The target is a SLAP domain-containing protein from an unclassified Psychrobacillus, possibly just one domain of it: MQQLKFEPSWNKAVAAKDREQIERIFRRTKNHVNKDILFSPIRVAINHKKEFLATVLIHNFTSQELAFNNTRLVYTMENELVAEHVFTVPALTLPPETSMPWTFIFPTHNYVEEIPSLEGNLRIEGPKST

The starting binder is a nanobody (VHH) of 122 residues: QVQLQESGGGLVQAGGSLRLSCAKSGRTDDIRTTGWFRQAPGKEREFVAAIVWSTGYTNYADSVKGRFTILRDKGMNTAYLQMNSLEPEDTAVYYCAASLRLRRYSEDYDFWGQGTQVTVSS

Predicted starting complex, target first:
Amino acid sequence: MQQLKFEPSWNKAVAAKDREQIERIFRRTKNHVNKDILFSPIRVAINHKKEFLATVLIHNFTSQELAFNNTRLVYTMENELVAEHVFTVPALTLPPETSMPWTFIFPTHNYVEEIPSLEGNLRIEGPKST
Amino acid sequence: QVQLQESGGGLVQAGGSLRLSCAKSGRTDDIRTTGWFRQAPGKEREFVAAIVWSTGYTNYADSVKGRFTILRDKGMNTAYLQMNSLEPEDTAVYYCAASLRLRRYSEDYDFWGQGTQVTVSS
Repeated sequence: MQQLKFEPSWNKAVAAKDREQIERIFRRTKNHVNKDILFSPIRVAINHKKEFLATVLIHNFTSQELAFNNTRLVYTMENELVAEHVFTVPALTLPPETSMPWTFIFPTHNYVEEIPSLEGNLRIEGPKST
Repeated sequence: QVQLQESGGGLVQAGGSLRLSCAKSGRTDDIRTTGWFRQAPGKEREFVAAIVWSTGYTNYADSVKGRFTILRDKGMNTAYLQMNSLEPEDTAVYYCAASLRLRRYSEDYDFWGQGTQVTVSS
């Protein structure tokens, strides 16, 4: 059964209203047929350092632990690339059948200047070489 | 230091094909995007195509979609512009450019080549 968990330091920082929103998103998205990894959008922003912040609910629908070690993530809108970055996040480990909220921060040079709204999608990028 | 060397320009009849090459040398590790631009006599320079170096994602100007293809060879540090179904209106000096940032349609690139002439005769 899919479970919703919060990383401890993330849990300390999240406002009650944001927690309620995340719980609603989880209830709507927790029943997924495929055993894969999905990202449900929560919000996007540009911070004062001109970094692109993508806040998502990460779904690990697989039977294996999910970790982010040298993992390329891409953010697309209408099949056009908007942002990409390689993440190593030791604090972020998702047990099997677990969903967790997380904010991925894309450095200034790794996203286009005209960031679309929440209509984009985050995913793990597989090999597309050559 | 990044140097860009275009090649492959020339004269071609309408309906023909041409492949441009852009060899990059120097400190290329931080290049995020490589693009092609063109400037016809008496006109402003315009965007043609771009490729994101890490992912291979591409963007094209509407005027060239379906006729031009931007390609990359990461091992050779080389980008290509395959131009098919050429029209007299494609006549221009073609510039290769490279950016330290992710770009789609922007012209704000960090490094520019000297250009190569493409002439399409009727």

Residues are numbered sequentially along each chain, without an antibody numbering scheme. The site on the target spans several strands and their neighboring loops. Its hydrophobic patch, including Val74, Leu81 and Ala83, lies among charged residues such as Arg72, Glu80, Glu84, Arg123 and Glu125. A loop running from His109 to Glu114 adds further polar and acidic groups.

The nanobody meets this surface mainly with two of its binding loops. CDR2 lies against the strands around the target's Leu81, while the arginine-rich CDR3 reaches the loop carrying the target's His109. Each mutant is made from the current lead, the best design so far, and compared with it. All structures and outcomes here come from a structural model, so they are plausible predictions that no experiment has checked.

## Mutant 1: Y57R

The CDR2 substitution Y57R is predicted to diminish binding sharply. In the starting design, Tyr57 rests against the target's Thr76 and Leu81 and hydrogen-bonds to its Arg123. With arginine there, the model cannot place the nanobody reliably. A likely reason is that the substitution removes an aromatic surface and brings a positive charge close to another one.

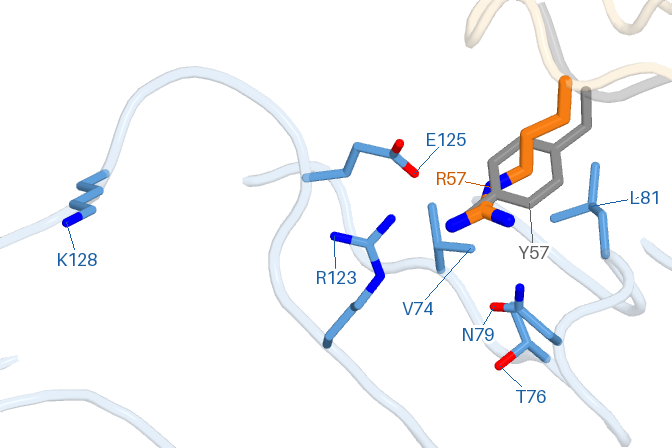
Y57R, with the old side chain in gray, the new one in orange, and target residues including Thr76, Leu81 and Arg123 in blue. Dashes in these pictures mark polar contacts in a single prediction; the discussion ignores those that don't recur across predictions.

## Mutant 2: L100R, R101H and Y105K

Combining L100R, R101H and Y105K in CDR3 gives a mutant that is far inferior by the score. The original Arg101 lies against the target's Thr108 and His109 and hydrogen-bonds to the Thr108 backbone. The binder's Leu100 and Tyr105 only graze the target, at His109 and Glu80 respectively. No dependable complex emerges. Arg101 has the most contacts to lose, but the three effects cannot be separated.

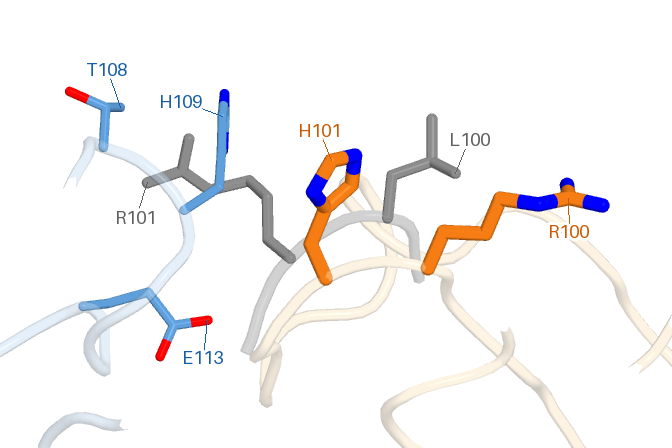
R101H and L100R beside the target's Thr108, His109 and Glu113.

## Mutant 3: Y57G

Y57G underperforms the starting design in silico by a wide margin. Glycine has no side chain to cover the target's Thr76 and Leu81 or reach its Arg123, and the nanobody's position becomes uncertain. Since no charge is added this time, losing tyrosine appears costly in itself, although glycine may also loosen CDR2.

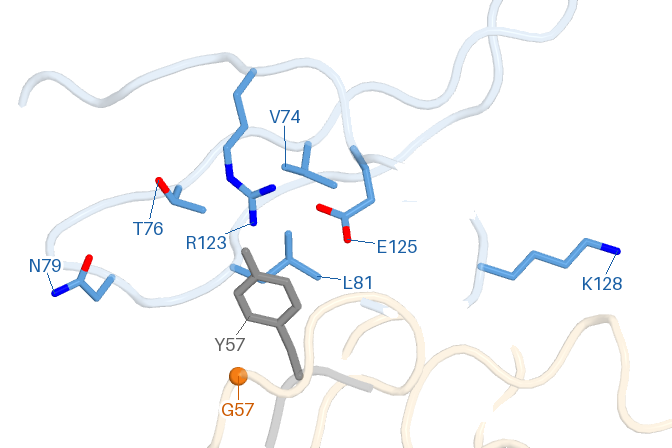
Y57G shown with the target's Thr76, Leu81 and Arg123.

## Mutant 4: Y57F, R104Q and Y105M

Together, Y57F in CDR2 and R104Q and Y105M in CDR3 are predicted to diminish binding greatly. Phenylalanine keeps the ring of Tyr57 but lacks the hydroxyl for hydrogen bonding to the target's Arg123. Glutamine cannot reproduce the salt bridge from the binder's Arg104 to the target's Glu80, and methionine replaces a tyrosine that only brushes that glutamate. The model finds no convincing arrangement, and no single substitution can be blamed.

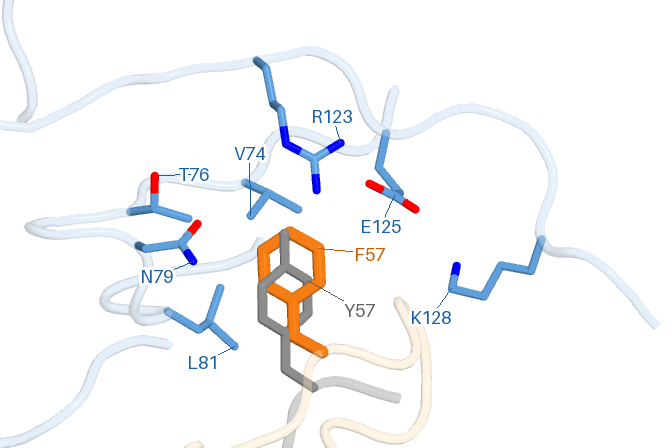
Y57F near Thr76, Leu81 and Arg123 of the target.

## Mutant 5: V52H

V52H, in CDR2, outperforms the starting design in silico and becomes the current lead. Like valine, His52 sits against the target's Leu81, while the binder's nearby Ser54 loses its hydrogen bond to the target's Glu84. The flat imidazole ring may fit the leucine better, but the contacts alone do not explain the gain.

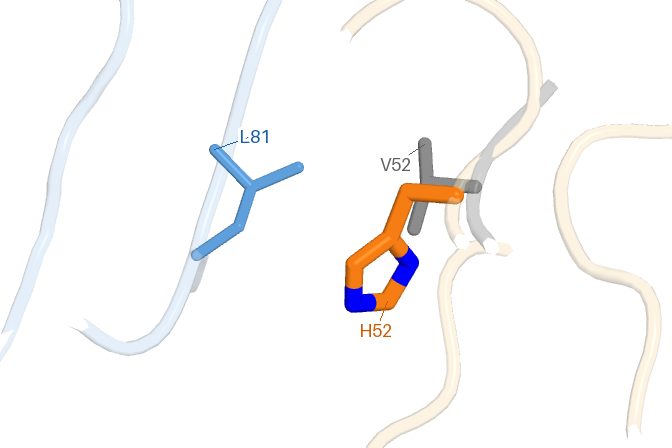
V52H next to the target's Leu81.

## Mutant 6: H52Y, S54R and T55S

The CDR2 trio H52Y, S54R and T55S is inferior to the current lead by the score. Tyr52 stays against the target's Leu81 and adds a hydrogen bond to its backbone. Arg54, like serine before it, hardly reaches the target's Arg72 and Glu84. Ser55 hydrogen-bonds to that glutamate but gives up threonine's packing against it and Leu81.

Elsewhere, the binder's Arg32 gains contact with the target's His109. However, its Tyr57 and Leu102 draw away from the target's Thr76 and Leu81, respectively, and its Arg104 loses a salt bridge to the target's Glu114. The new hydrogen bonds apparently do not repay these losses.

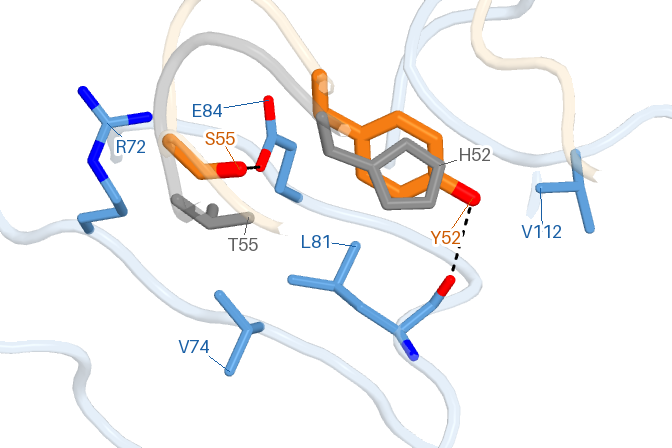
T55S and H52Y with the target's Arg72, Leu81 and Glu84.

## Mutant 7: L102R

In CDR3, L102R is predicted to diminish binding severely. The current lead's Leu102 nestles among the target's Leu81, Ala83, Asn110 and Tyr111, and its backbone hydrogen-bonds to that of His109. It thus bridges the strand and loop parts of the site. The mutant has no reliable placement, which suggests that this partly hydrophobic niche cannot accommodate a long, charged side chain.

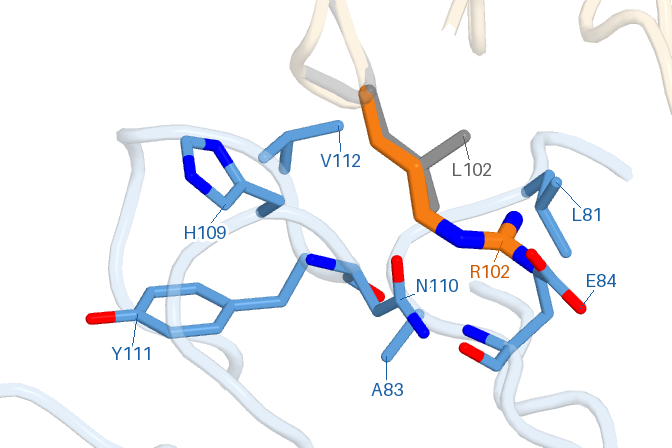
L102R laid onto the earlier design's pose, among the target's Leu81, Ala83, Asn110 and Tyr111.

## Mutant 8: Y57W

With Y57W, the nanobody underperforms in silico. Tryptophan preserves the packing against the target's Thr76 and Leu81 and extends it to Glu80, but its hydrogen bond goes to the target's Glu125 instead of Arg123. The setback is smaller than with arginine or glycine. This suggests that an aromatic ring does part of the job, while tyrosine's size and hydroxyl suit the spot better.

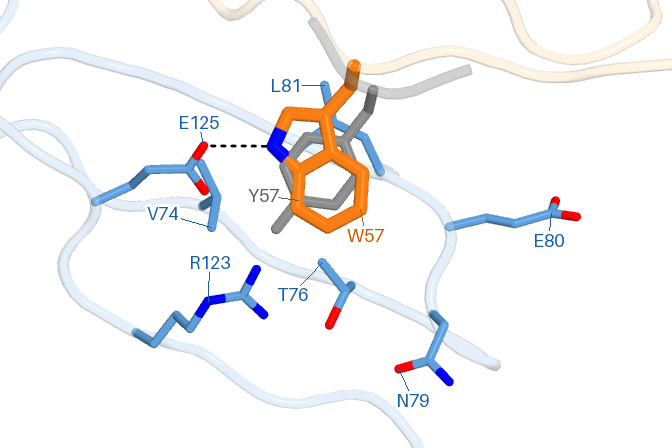
Y57W with the target's Thr76, Glu80, Leu81, Arg123 and Glu125.

## Mutant 9: T55I

T55I is about level with the current lead by the score and is not carried forward. The binder's Thr55 already touches the target's Leu81 and Glu84, and isoleucine keeps both contacts while also reaching Arg72. The threonine hydroxyl seems dispensable at this CDR2 position, though the extra contact brings no clear benefit.

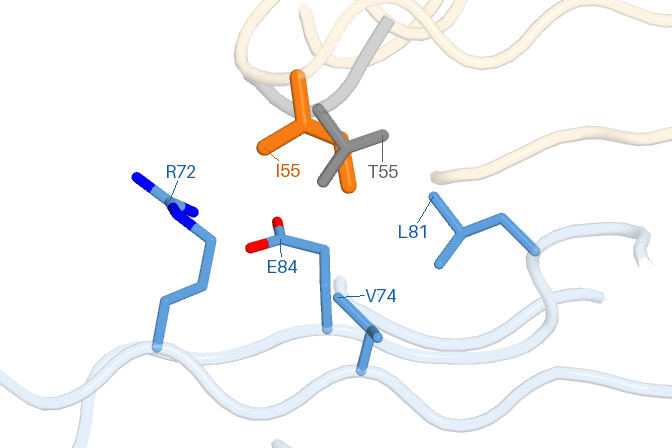
T55I beside Arg72, Leu81 and Glu84 of the target.

## Mutant 10: R103T

The CDR3 substitution R103T underperforms heavily in silico. Arg103 forms a salt bridge with the target's Glu113, which short, neutral threonine cannot replace, and the model no longer settles on a complex. Losing a positive charge beside this acidic loop is a plausible cause, as is a change in the shape of CDR3.

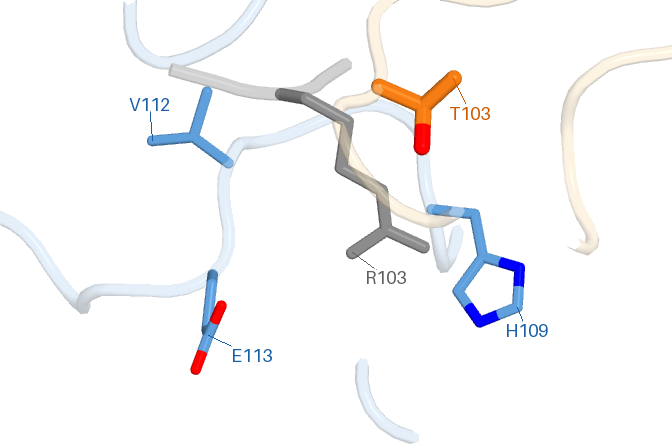
R103T near the target's His109, Val112 and Glu113.

## Mutant 11: S54H, T55I and L102Y

A mutant carrying S54H, T55I and L102Y is far inferior by the score. Its placement is too uncertain for new contacts to be read. In the current lead, Ser54 only skims the target's Arg72 and Glu84, and T55I alone makes little difference. Suspicion therefore falls on replacing the closely surrounded Leu102, although this combination cannot establish that.

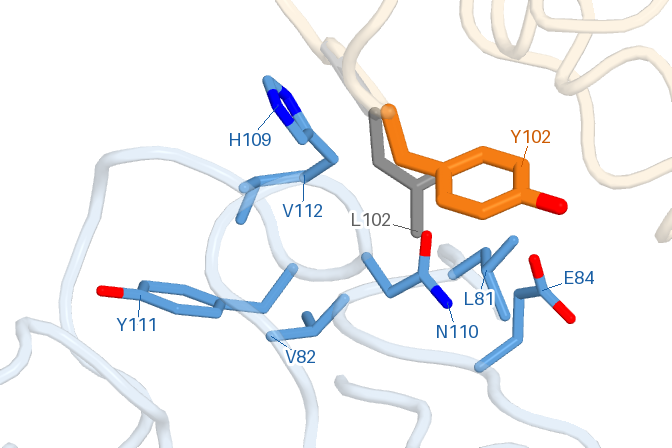
L102Y laid onto the earlier design's pose, with the target's Leu81, Glu84, Asn110 and Tyr111.

## Mutant 12: L100H

L100H, in CDR3, is predicted to diminish binding. The backbone of Leu100 hydrogen-bonds to the target's His109, whereas His100 makes only glancing contact with that residue. The binder's Tyr105 also loses its packing against the target's Glu80. These changes hint at a shift in the loop, but they do not show what causes the decline.

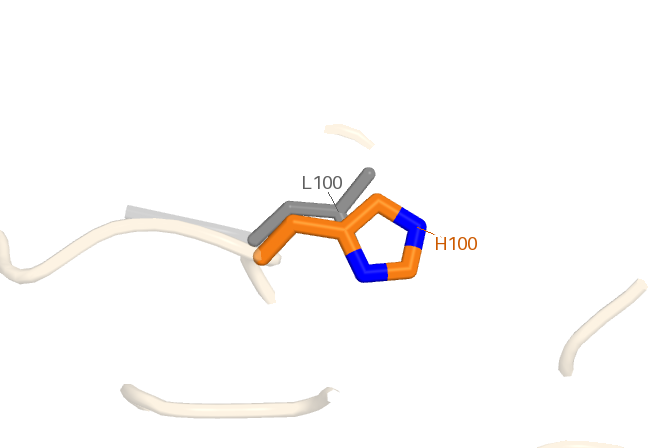
L100H, with no target residue close enough to be drawn.

## Mutant 13: L102Y

On its own, L102Y underperforms the current lead badly in silico. Leucine's fit among the target's Leu81, Ala83, Asn110 and Tyr111 gives way to a complex that the model cannot define. This substitution is therefore enough to account for the result of mutant 11. Tyrosine and arginine are both larger and more polar than leucine, so the niche probably favors a compact aliphatic side chain.

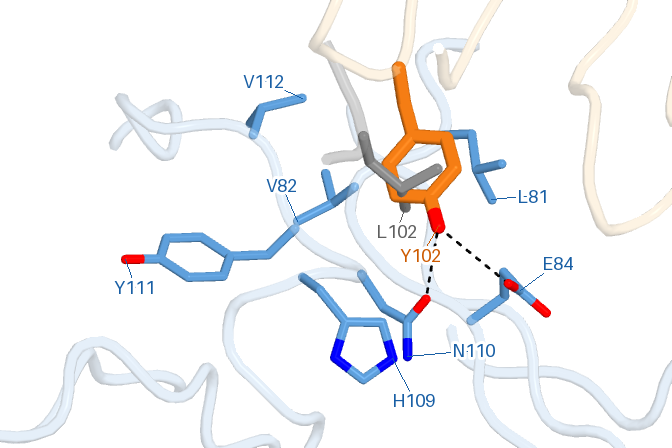
L102Y among the target's Leu81, His109, Asn110 and Tyr111.

## Mutant 14: Y57R

Y57R, now made in the design carrying His52, is again far inferior by the score. Tyrosine's packing against the target's Thr76 and Leu81 and its hydrogen bond to Arg123 are given up, and no trustworthy arrangement takes their place. The same result in two backgrounds strengthens the inference that a positive side chain is a poor match here.

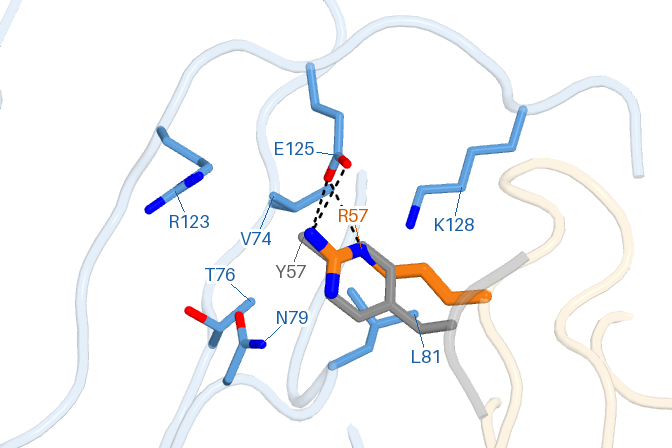
Y57R alongside the target's Thr76, Leu81, Arg123 and Glu125.

## Mutant 15: R101K

The charge-preserving CDR3 substitution R101K is predicted to diminish binding. Arg101 lies against the target's Thr108 and His109 and hydrogen-bonds to the backbones of Thr108 and Tyr111, while lysine merely brushes His109. The binder's Leu100 and Leu102 also lose their backbone hydrogen bonds to that histidine, and its Thr55 leaves the target's Leu81.

In CDR1, Arg32 gains a salt bridge to the target's Glu84 and a hydrogen bond to its His109 backbone, without making up the difference. Charge alone seems insufficient at position 101, where arginine's broad, flat guanidinium group may help seat CDR3 against the target loop.

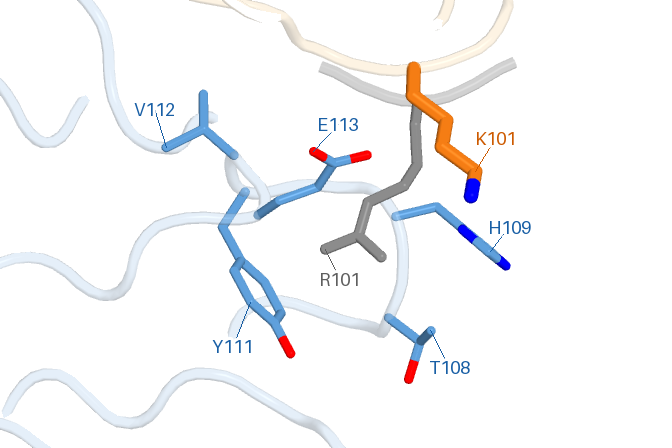
R101K with Thr108, His109 and Tyr111 of the target.

## Mutant 16: T55V

T55V is superior by the score and joins V52H in the current lead. Valine has nearly the shape of threonine, with a methyl in place of the hydroxyl. It keeps the contact with the target's Leu81 and drops the one with Glu84, while the binder's Leu100 loses its backbone hydrogen bond to the target's His109. A nonpolar neighbor may suit Leu81, but isoleucine brings no gain, so hydrophobicity cannot be the whole explanation.

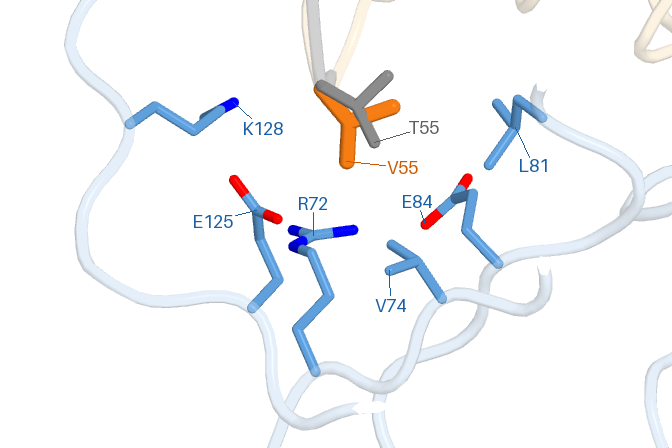
T55V near the target's Val74, Leu81 and Glu84.

## Mutant 17: S54H, V55L and L100K

The combination of S54H and V55L in CDR2 with L100K in CDR3 is predicted to boost binding, and all three are kept. Leu55 lies against the target's Arg72 and Glu84, whereas valine touches Leu81. His54 and Lys100 replace residues with only marginal contacts and make no lasting ones themselves.

Other contacts rearrange. The binder's Arg32 gains a salt bridge to the target's Glu84 and a hydrogen bond to its His109 backbone, and the binder's Tyr57 adds a hydrogen bond to the target's Glu125. In CDR3, Arg101 loses its hydrogen bonds to the target backbone at Thr108 and Tyr111, and Leu102 parts from the target's Leu81. The gain may come from this overall reseating, and it cannot be assigned to any one substitution.

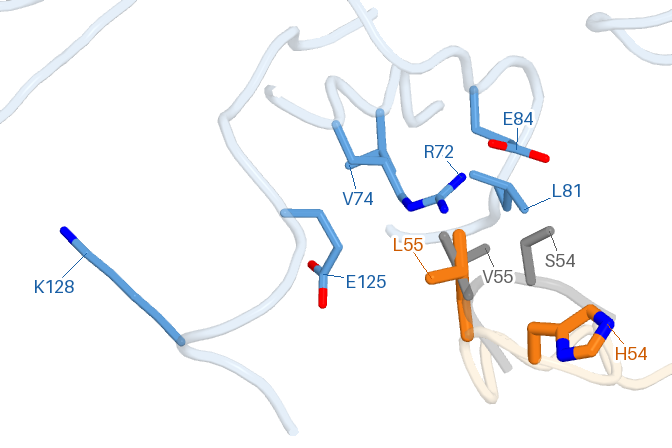
V55L and S54H with the target's Arg72, Leu81 and Glu84.

## What the predictions favor

The best design overall is mutant 17, which is far superior to the start by the score and has a confidently modelled interface. Relative to the starting nanobody, it carries V52H, S54H, T55L and L100K.

Its sequence is: QVQLQESGGGLVQAGGSLRLSCAKSGRTDDIRTTGWFRQAPGKEREFVAAIHWHLGYTNYADSVKGRFTILRDKGMNTAYLQMNSLEPEDTAVYYCAASKRLRRYSEDYDFWGQGTQVTVSS

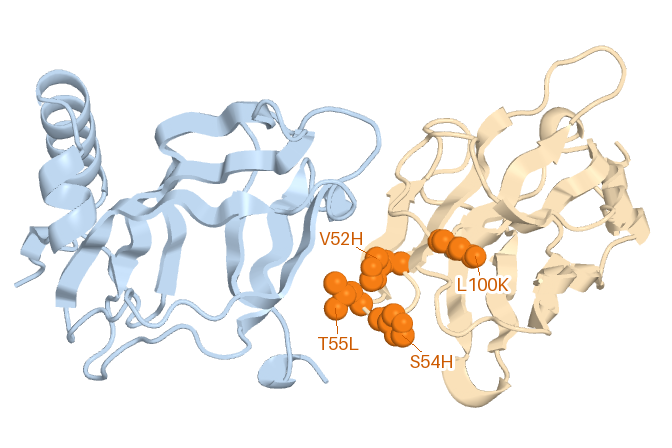
The whole final complex, with the target in pale blue, the binder in pale orange, and side chains that differ from the start as orange spheres.

The predictions favor a binder anchored by Tyr57 and Leu102. The tyrosine covers the target's Val74, Thr76 and Leu81 while hydrogen-bonding to its Arg123 and Glu125. The leucine fits between the target's strand at Ala83 and Glu84 and its loop from Asn110 to Val112.

Around these anchors, the favored side chain is arginine. The binder's Arg101 holds the target's His109, its Arg32 pairs with the target's Glu84, and its Arg104 with the target's Glu78, Glu80 and Glu114, although Arg32 and Arg104 are never tested alone. The binder's Arg103 is also worth keeping, even though its salt bridge is not among the final design's main contacts.

The room for improvement seems to lie mainly in CDR2, with histidine at position 52 against the target's Leu81 and an aliphatic residue at 55: valine, or leucine in the company of His54 and Lys100. The predictions argue against replacing Tyr57, even with tryptophan, putting a bulky or charged residue at 102, placing histidine at 100, or shortening the arginines at 101 and 103.